A nanobody against a DUF1292 domain-containing protein from Clostridia

A glutamate in the middle of a strand is the most distinctive feature of this site. It offers a negative charge to any binder that runs alongside, and its neighbors in the strand offer backbone for pairing. The target is a DUF1292 domain-containing protein from Clostridia, and the chain used here may be only one domain of it.

Target sequence: MRQAEKTDEQIIRTEMCDAEGYRYTYDLLTRESRATASYRLPLYSVRVTLVTPEGKETTAELSDVFADPGRAILFFDHIRENLATPIDLPYIFEDEFHS

The binder is a nanobody, a single antibody domain that reaches its target mostly through three loops, CDR1 to CDR3.

Starting binder sequence: DVQLVESGGGLVQAGGSLRVSCAASGRTDSIGTMGWFRQAPGKEREFVAAINWIIGITYYADSVKGRFTISRDSAKNTVYLQMNSLKPEDTAVYYCAADTIIRVGRYWREELFDYWGQGTQVTVSS

Structure prediction before any mutation:
């Protein structure tokens, strides 16, 4: 399990795919929201990292956008199955949340 | 790494306008997101606005929507916050923030940003 960059986040799933010299990494992350000192609500994030054949790395993240783990996993699987890129991610999310 | 320097703060009367700027230097090619936070005396630092660096999608706190505009000048590695229709409750130190991840979200918090400026004071008199 790969550690998140920030101390309050945890990567709970990672999938990697190599295609045409590009490396795609999809991460599902969780953290606890601080509503009060005695109440914590888990929030879920999805991250896409793309490394080009030349070695250039770009990362995008939908931060704290899901409260339901089932919906987070479905979205995670959707973007992975379609090889979504970091540039695609904001637009895919807008379509999913903008009915 | 990335260094951020804010400028343009000052005193302005309620209803007035002010533009603050944040110039980035260092490894600026690694910037994915920039934003503004503010902190009034005795309060926690709060989100104001953010912009994806390459994509250009903008986000605003509800308290500033329609009054503030974030924009970027990529040639100058600078982000701007145009503040119109200023209110006394907008009085705060305004901090520029940057992160290497291209971020989308509804719950913007300071922990998402790795790089911070030293802040510029904005004071709105009634």
């Amino acid at each position: 399990m790969r550690q998140a960059e920030k101390t309050d986040e945890q990567i709970i799933r990672t999938e990697m795919c190599d295609a045409e010299g590009y490396r795609y990494t999809y991460d599902l992350l969780t953290r606890e929201s601080r509503a009060t000192a005695s109440y914590r609500l888990p929030l879920y994030s999805v991250r896409v990292t793309l490394v080009t054949p030349e070695g250039k790395e770009t990362t995008a993240e939908l931060s704290d956008v899901f409260a339901d783990p089932g919906r987070a996993i479905l979205f995670f699987d959707h973007i992975r199955e379609n090889l979504a890129t970091p540039i695609d991610l904001p637009y895919i999310f807008e379509d999913e949340f903008h009915s | 790494d990335v260094q951020l320097v804010e400028s343009g703060g000052g005193l302005v009367q309620a209803g007035g306008s002010l533009r603050v700027s944040c110039a980035a230097s260092g490894r600026t090619d690694s910037i994915g997101t920039m934003g503004w936070f503010r902190q009034a005396p005795g309060k926690e630092r709060e989100f104001v606005a953010a912009i994806n660096w390459i994509i250009g999608i903008t986000y605003y706190a509800d308290s500033v929507k329609g009054r503030f505009t974030i924009s970027r000048d990529s040639a100058k590695n600078t982000v701007y916050l145009q503040m119109n229709s200023l209110k006394p409750e907008d009085t705060a130190v305004y901090y520029c923030a940057a992160d290497t991840i291209i971020r989308v979200g509804r719950y913007w918090r300071e922990e998402l940003f790795d790089y911070w400026g030293q802040g510029t004071q904005v004071t709105v008199s009634s």

Numbering runs sequentially along each chain, so it does not follow antibody schemes. The structures and the rankings alike come from computation, and no experiment stands behind them.

The glutamate is E61 of the target. In the starting model, binder CDR3 lies along the target strand from T59 to S63: I102 and V104 pair with it backbone to backbone, and R103 forms a salt bridge with E61. V104 also reaches the target's L62, P90 and F93. Further along CDR3, R109 forms salt bridges with the target's D8 and D64, though it sits near the like-charged R31. From CDR2, I55 and I57 cover a greasy helical patch of the target, I55 touching I87, P90 and Y91, and I57 touching Y91. This is the first template.

The first mutant carries R106→G and F113→I, both in CDR3. The variant is predicted to be destabilizing for binding, so the template stays. R106 makes only a weak contact with the target's S63, and G106 makes none; position 113 has no steady contact before or after. These small changes do not explain the loss, and the two mutations cannot be separated.

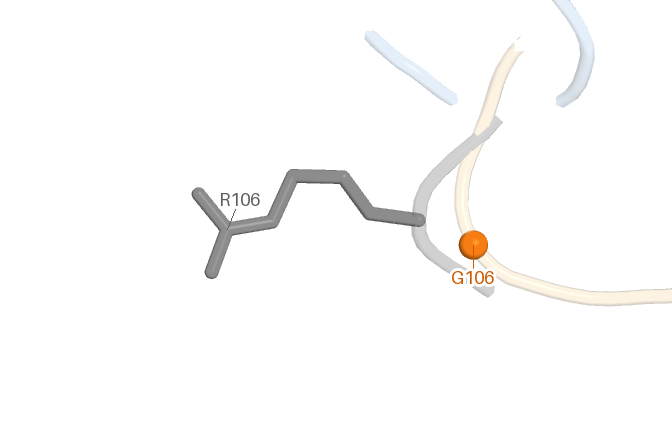
Close-up of binder mutation R106→G, old side chain gray and new one orange, with no target residue (blue) close enough to be drawn. Each close-up shows one of several predicted models, with close polar atoms joined by dashes; the description keeps to bonds found in a majority of the models.

The next mutant has the single CDR3 mutation G105→N. It weakens binding, according to the prediction, and is not carried forward. G105 only grazes the target's S63 and V65, whereas N105 settles against S63, and R103 gains contact there too. More contact comes with a poorer ranking, and the contacts give no reason for it.

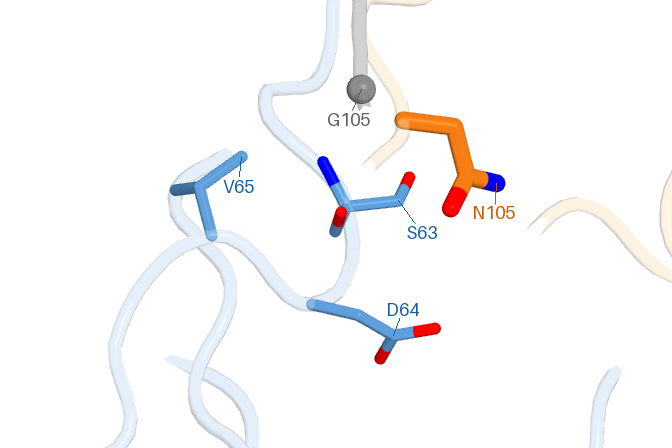
Close-up of binder mutation G105→N, with target residues S63, D64 and V65.

I57→E in CDR2 and E111→Q in CDR3 come together. The takeaway for the pair: predicted binding holds about steady, and the template is kept. E57 gives up the contact with the target's Y91 and sits near E94, a like charge. Q111 gains a contact with the target's D8, where E111 had only brushed K6. The gain may offset the loss.

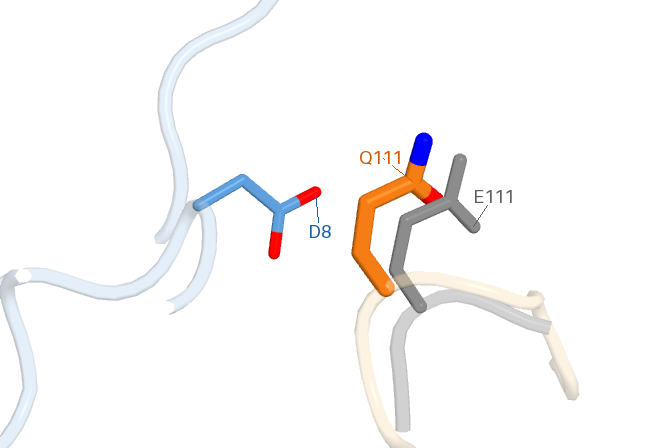
Close-up of binder mutation E111→Q, with target residue D8.

R109→H and F113→V, both in CDR3, make up another mutant. The verdict on this variant is destabilizing for binding, again as a prediction, and the template stands. H109 keeps a hydrogen bond to the target's D64 and touches R34, but the salt bridges to D8 and D64 are gone. V113 gains a backbone hydrogen bond to K6. Losing R109's full positive charge beside two acids probably costs more than that bond returns.

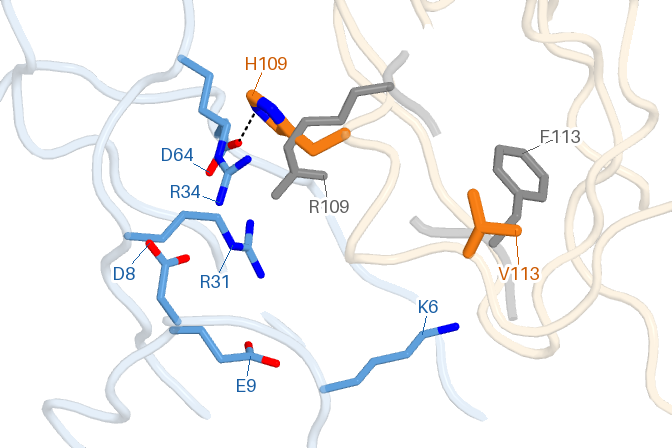
Close-up of binder mutations R109→H and F113→V, with target residues K6, D8, E9, R31, R34 and D64.

I57→Y in CDR2 joins D99→Y and E111→W in CDR3. Together they weaken predicted binding by a large margin, and the mutant is dropped. The model no longer places this binder reliably, so its new contacts cannot be read. Three bulky aromatic side chains arriving at once may be more than the interface can fit, but no single one can be blamed.

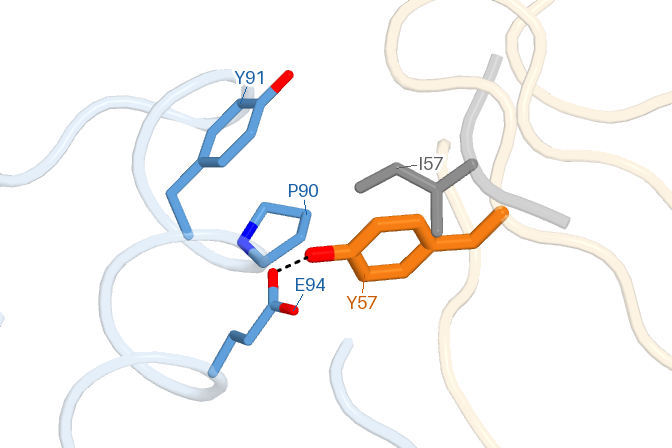
Close-up of binder mutation I57→Y, with target residues P90, Y91 and E94.

I55→Y in CDR2 is combined with R109→S and L112→F in CDR3. The takeaway here is that binding is expected to deteriorate, and the template remains. Y55 keeps contact with the target's I87 and Y91 and adds a hydrogen bond to the I87 backbone, though it loses P90. F112 moves from S63 to R31. S109 touches nothing steadily, so the missing salt bridges to D8 and D64 are the likeliest cost.

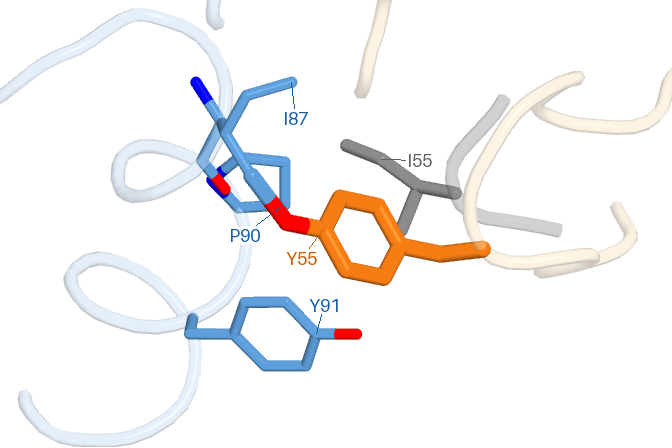
Close-up of binder mutation I55→Y, with target residues I87, P90 and Y91.

L112→I, in CDR3, is tested alone. The variant is predicted to be destabilizing for binding and is set aside. L112 rests on the target's S63; I112 loses that and only grazes K6. D99 picks up a salt bridge with K6, which does not rescue the ranking. The two side chains are equally greasy, so the different branching is the probable reason.

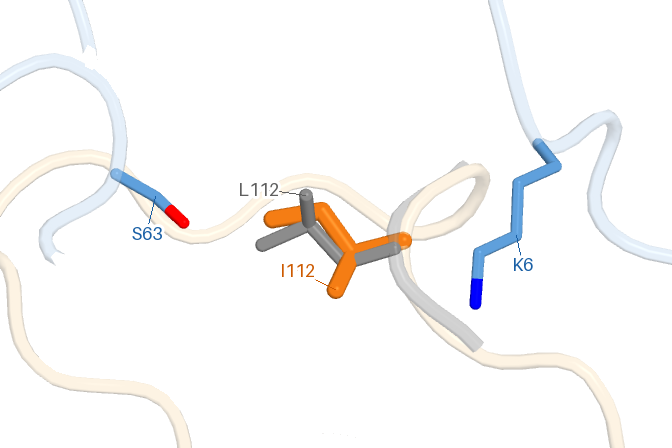
Close-up of binder mutation L112→I, with target residues K6 and S63.

I57→V in CDR2 is paired with I101→E and I102→T in CDR3. This set weakens predicted binding severely, and the template does not change. No dependable placement comes out, so the new contacts are unknown. In the template, I101 lies against the target's T59, A60 and E61, and an acid there would probably be repelled by E61.

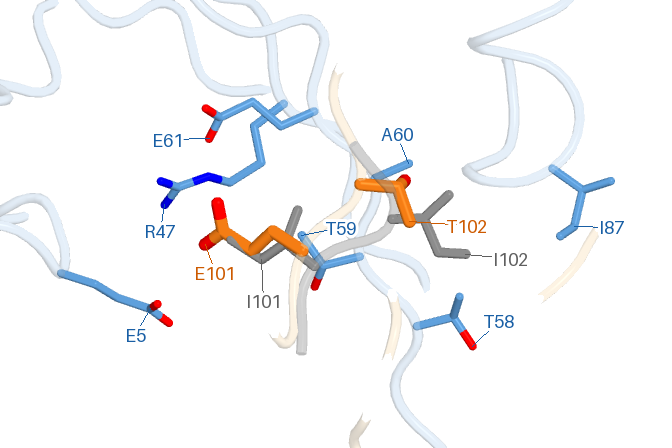
Close-up of binder mutations I101→E and I102→T, laid onto the earlier design's pose, with target residues E5, R47, T58, T59, A60, E61 and I87.

I57→V returns, now with F113→I in CDR3. The takeaway for this pair is a large predicted deterioration, and it is not kept. V57 loses the contact with the target's Y91, while I113 only brushes K6. Valine is shorter than isoleucine and may not reach Y91, although F113→I could contribute.

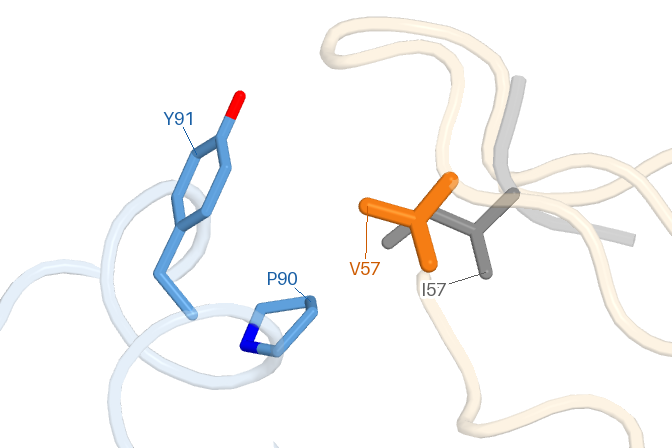
Close-up of binder mutation I57→V, with target residues P90 and Y91.

I55→Q, in CDR2, is a single mutation. The variant is predicted to be stabilizing for binding, and it becomes the new template. Q55 gives up P90 and Y91 but still touches the target's I87 and forms a hydrogen bond to its backbone. The binder shifts as a whole, and I57 now reaches P90 as well. The polar side chain probably helps through that hydrogen bond, though the shift blurs the cause.

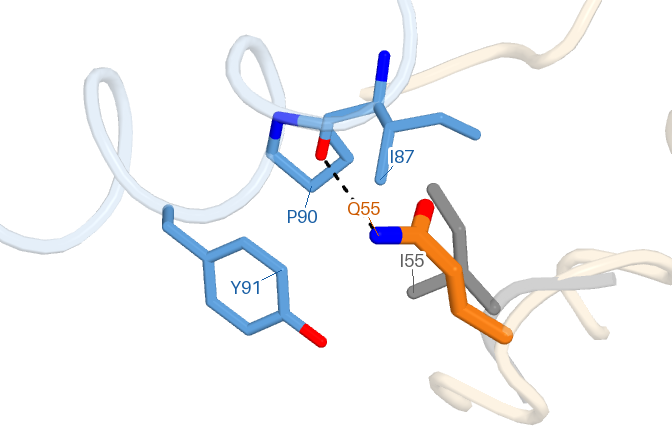
Close-up of binder mutation I55→Q, with target residues I87, P90 and Y91.

On this template, Q55→E in CDR2 is joined by V104→I and L112→D in CDR3. Together they have almost no effect on predicted binding, and the template is retained. E55 loses its hold on the target's I87, I104 repeats the contacts of V104, and D112 forms a salt bridge with R31. That new charge pair may make up for what position 55 loses.

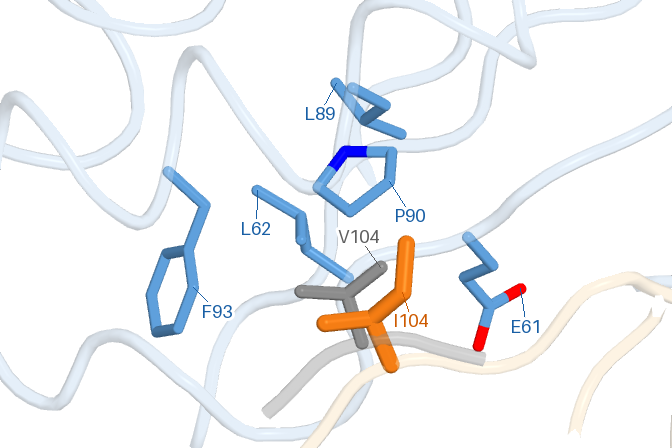
Close-up of binder mutation V104→I, with target residues E61, L62, L89, P90 and F93.

G105→T and Y107→N are neighboring mutations in CDR3. The takeaway is that predicted binding improves, and this mutant becomes the template. T105 touches the target's S63 and forms a hydrogen bond to its backbone, where G105 had no side chain to offer one. N107 barely meets R31 and D64. The binder shifts again, and D114 gains contact with K6. T105's hydrogen bond is a plausible source of the gain, but the two mutations are not separated.

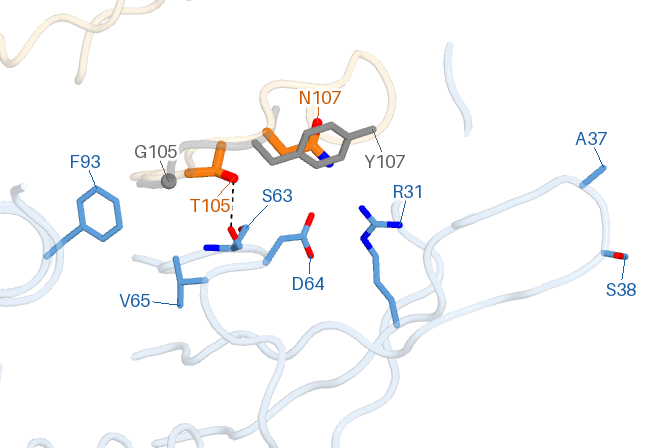
Close-up of binder mutations G105→T and Y107→N, with target residues R31, A37, S38, S63, D64, V65 and F93.

Q55→E, in CDR2, is now tried alone. The variant is predicted to be destabilizing for binding, and Q55 stays. E55 touches the target's I87 and Y91 but loses the hydrogen bond to the I87 backbone. The contacts that D99 and D114 make with K6 disappear too. The lost hydrogen bond is the simplest explanation.

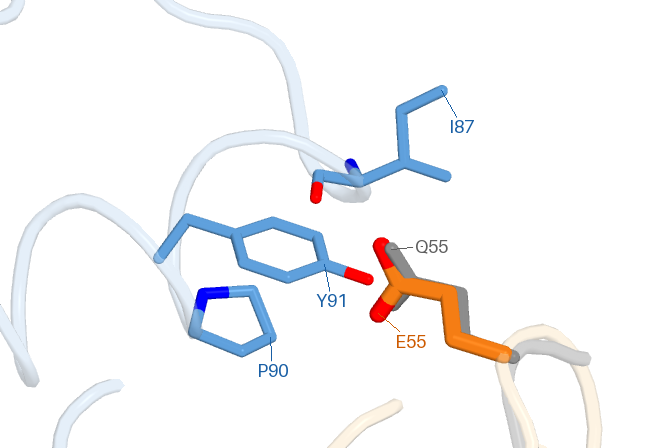
Close-up of binder mutation Q55→E, with target residues I87, P90 and Y91.

I102→K, T105→N and R106→M all fall in CDR3. Combined, they weaken predicted binding drastically, and the template is unchanged. The model finds no reliable placement. In the template, I102 rests on the target's A60, and a charged lysine is a poor match for that small greasy residue. Still, T105 and R106 also give up contacts, so the blame is shared.

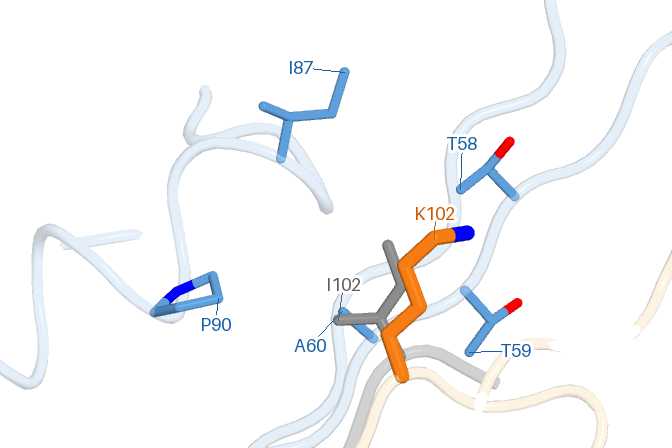
Close-up of binder mutation I102→K, with target residues T58, T59, A60, I87 and P90.

Y59→R, just after CDR2's main contacts, comes with D99→S and D114→S in CDR3. The takeaway is a steep predicted deterioration, and the mutant is rejected. Its placement is unreliable as well. In the template, D99 and D114 both form salt bridges with the target's K6, and serine cannot replace their negative charge. Y59 only grazes P90, but its change cannot be ruled out.

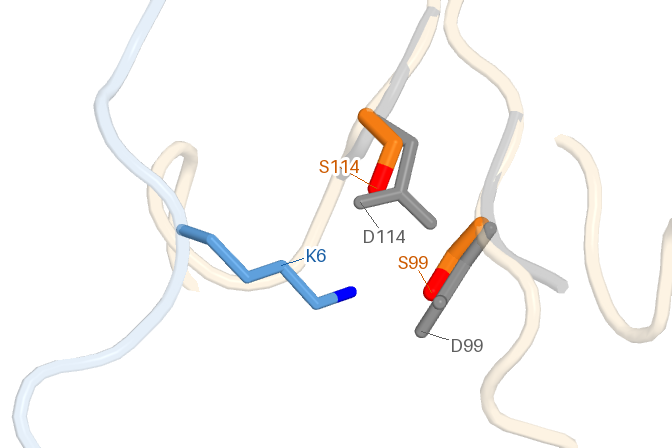
Close-up of binder mutations D114→S and D99→S, laid onto the earlier design's pose, with target residue K6.

V104→I, in CDR3, is tested by itself. The variant is predicted to be neutral for binding, and V104 is kept. I104 preserves the backbone pairing with the target's E61 and S63 and the contacts with L62, P90 and F93, and adds L89. The pocket seems to accept the slightly larger side chain without rewarding it.

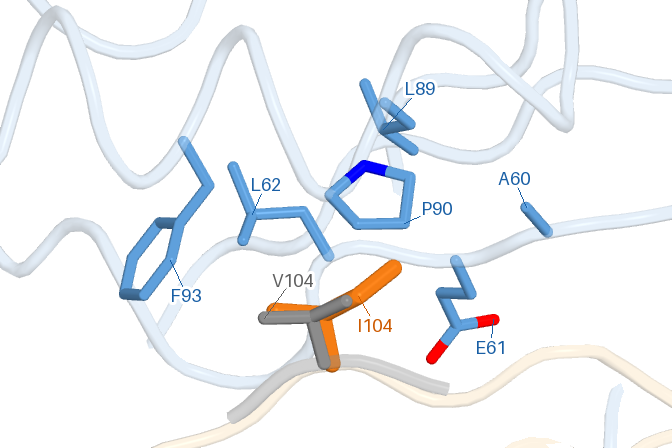
Close-up of binder mutation V104→I, with target residues A60, E61, L62, L89, P90 and F93.

N107→D, also in CDR3, is another single mutation. It has next to no effect on predicted binding, and N107 stays. D107 forms a salt bridge with the target's R31 but sits close to D64, a like charge. R106 also loses its contacts with F93 and F97. Attraction and repulsion probably cancel.

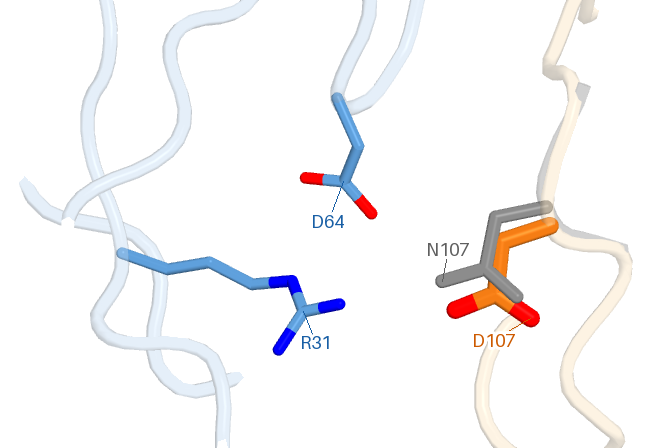
Close-up of binder mutation N107→D, with target residues R31 and D64.

N52→L in CDR2 is combined with I101→T and E111→K in CDR3. The takeaway is that predicted binding improves, and this mutant becomes the template. L52 settles on the target's P90, T101 still covers T59, A60 and E61, and K111 forms a salt bridge with D8 where E111 had only grazed K6 and T7. A greasy side chain on proline and a positive one beside an acid both make sense, but the gain belongs to the set.

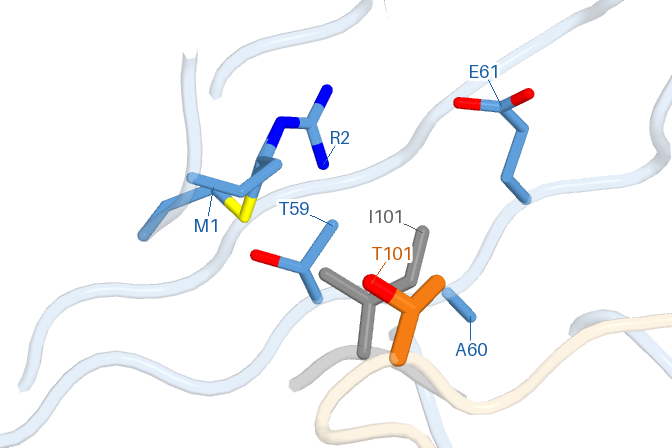
Close-up of binder mutation I101→T, with target residues M1, R2, T59, A60 and E61.

This is the best design overall, and it ranks far ahead of the starting binder in the predictions. It differs by N52→L, I55→Q, I101→T, G105→T, Y107→N and E111→K. Whether it binds in reality is unknown.

Final binder sequence: DVQLVESGGGLVQAGGSLRVSCAASGRTDSIGTMGWFRQAPGKEREFVAAILWIQGITYYADSVKGRFTISRDSAKNTVYLQMNSLKPEDTAVYYCAADTTIRVTRNWREKLFDYWGQGTQVTVSS

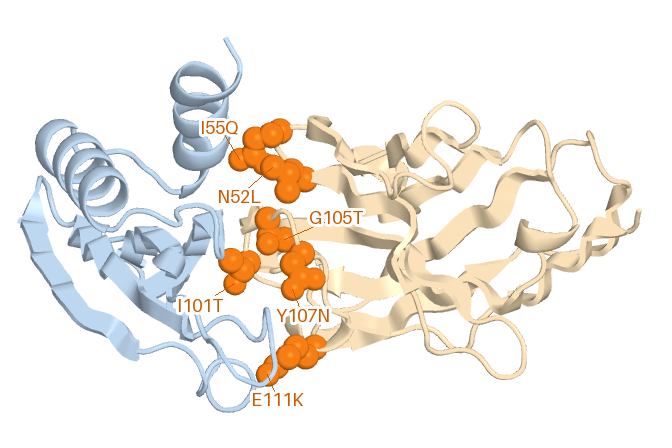
The whole final complex, target pale blue and binder pale orange, with the side chains that differ from the start shown as orange spheres.

What this target wants, as far as the predictions go, is a CDR3 that runs along its strand from T59 to S63. Binder positions 102 and 104 carry the backbone pairing. Position 104 favors a medium greasy side chain, valine or isoleucine alike. Keep isoleucine at 102, since threonine and lysine there both appear in mutants that fail badly, though never alone. R103 answers E61 and is never varied. At 105, threonine appears in an improved mutant, while asparagine alone, tested on the starting binder, is disfavored.

The target's acidic D8 and D64 favor positive charge. R109 looks worth keeping, since both mutants that replace it lose ground, and K111 adds a second partner for D8. Leucine at 112 is favored over isoleucine.

On the helical patch of I87, P90 and Y91, the predictions favor leucine at 52, isoleucine at 57 and glutamine at 55, whose hydrogen bond to the I87 backbone recurs in the best design. Avoid valine at 57, which fails badly in both mutants that carry it. Glutamate at 55 is worse when tested alone, and glutamate at 101 would face E61. Be wary, too, of stacking several bulky or charge-changing mutations at once: the steepest predicted losses all come from combinations, and those teach least about any single position.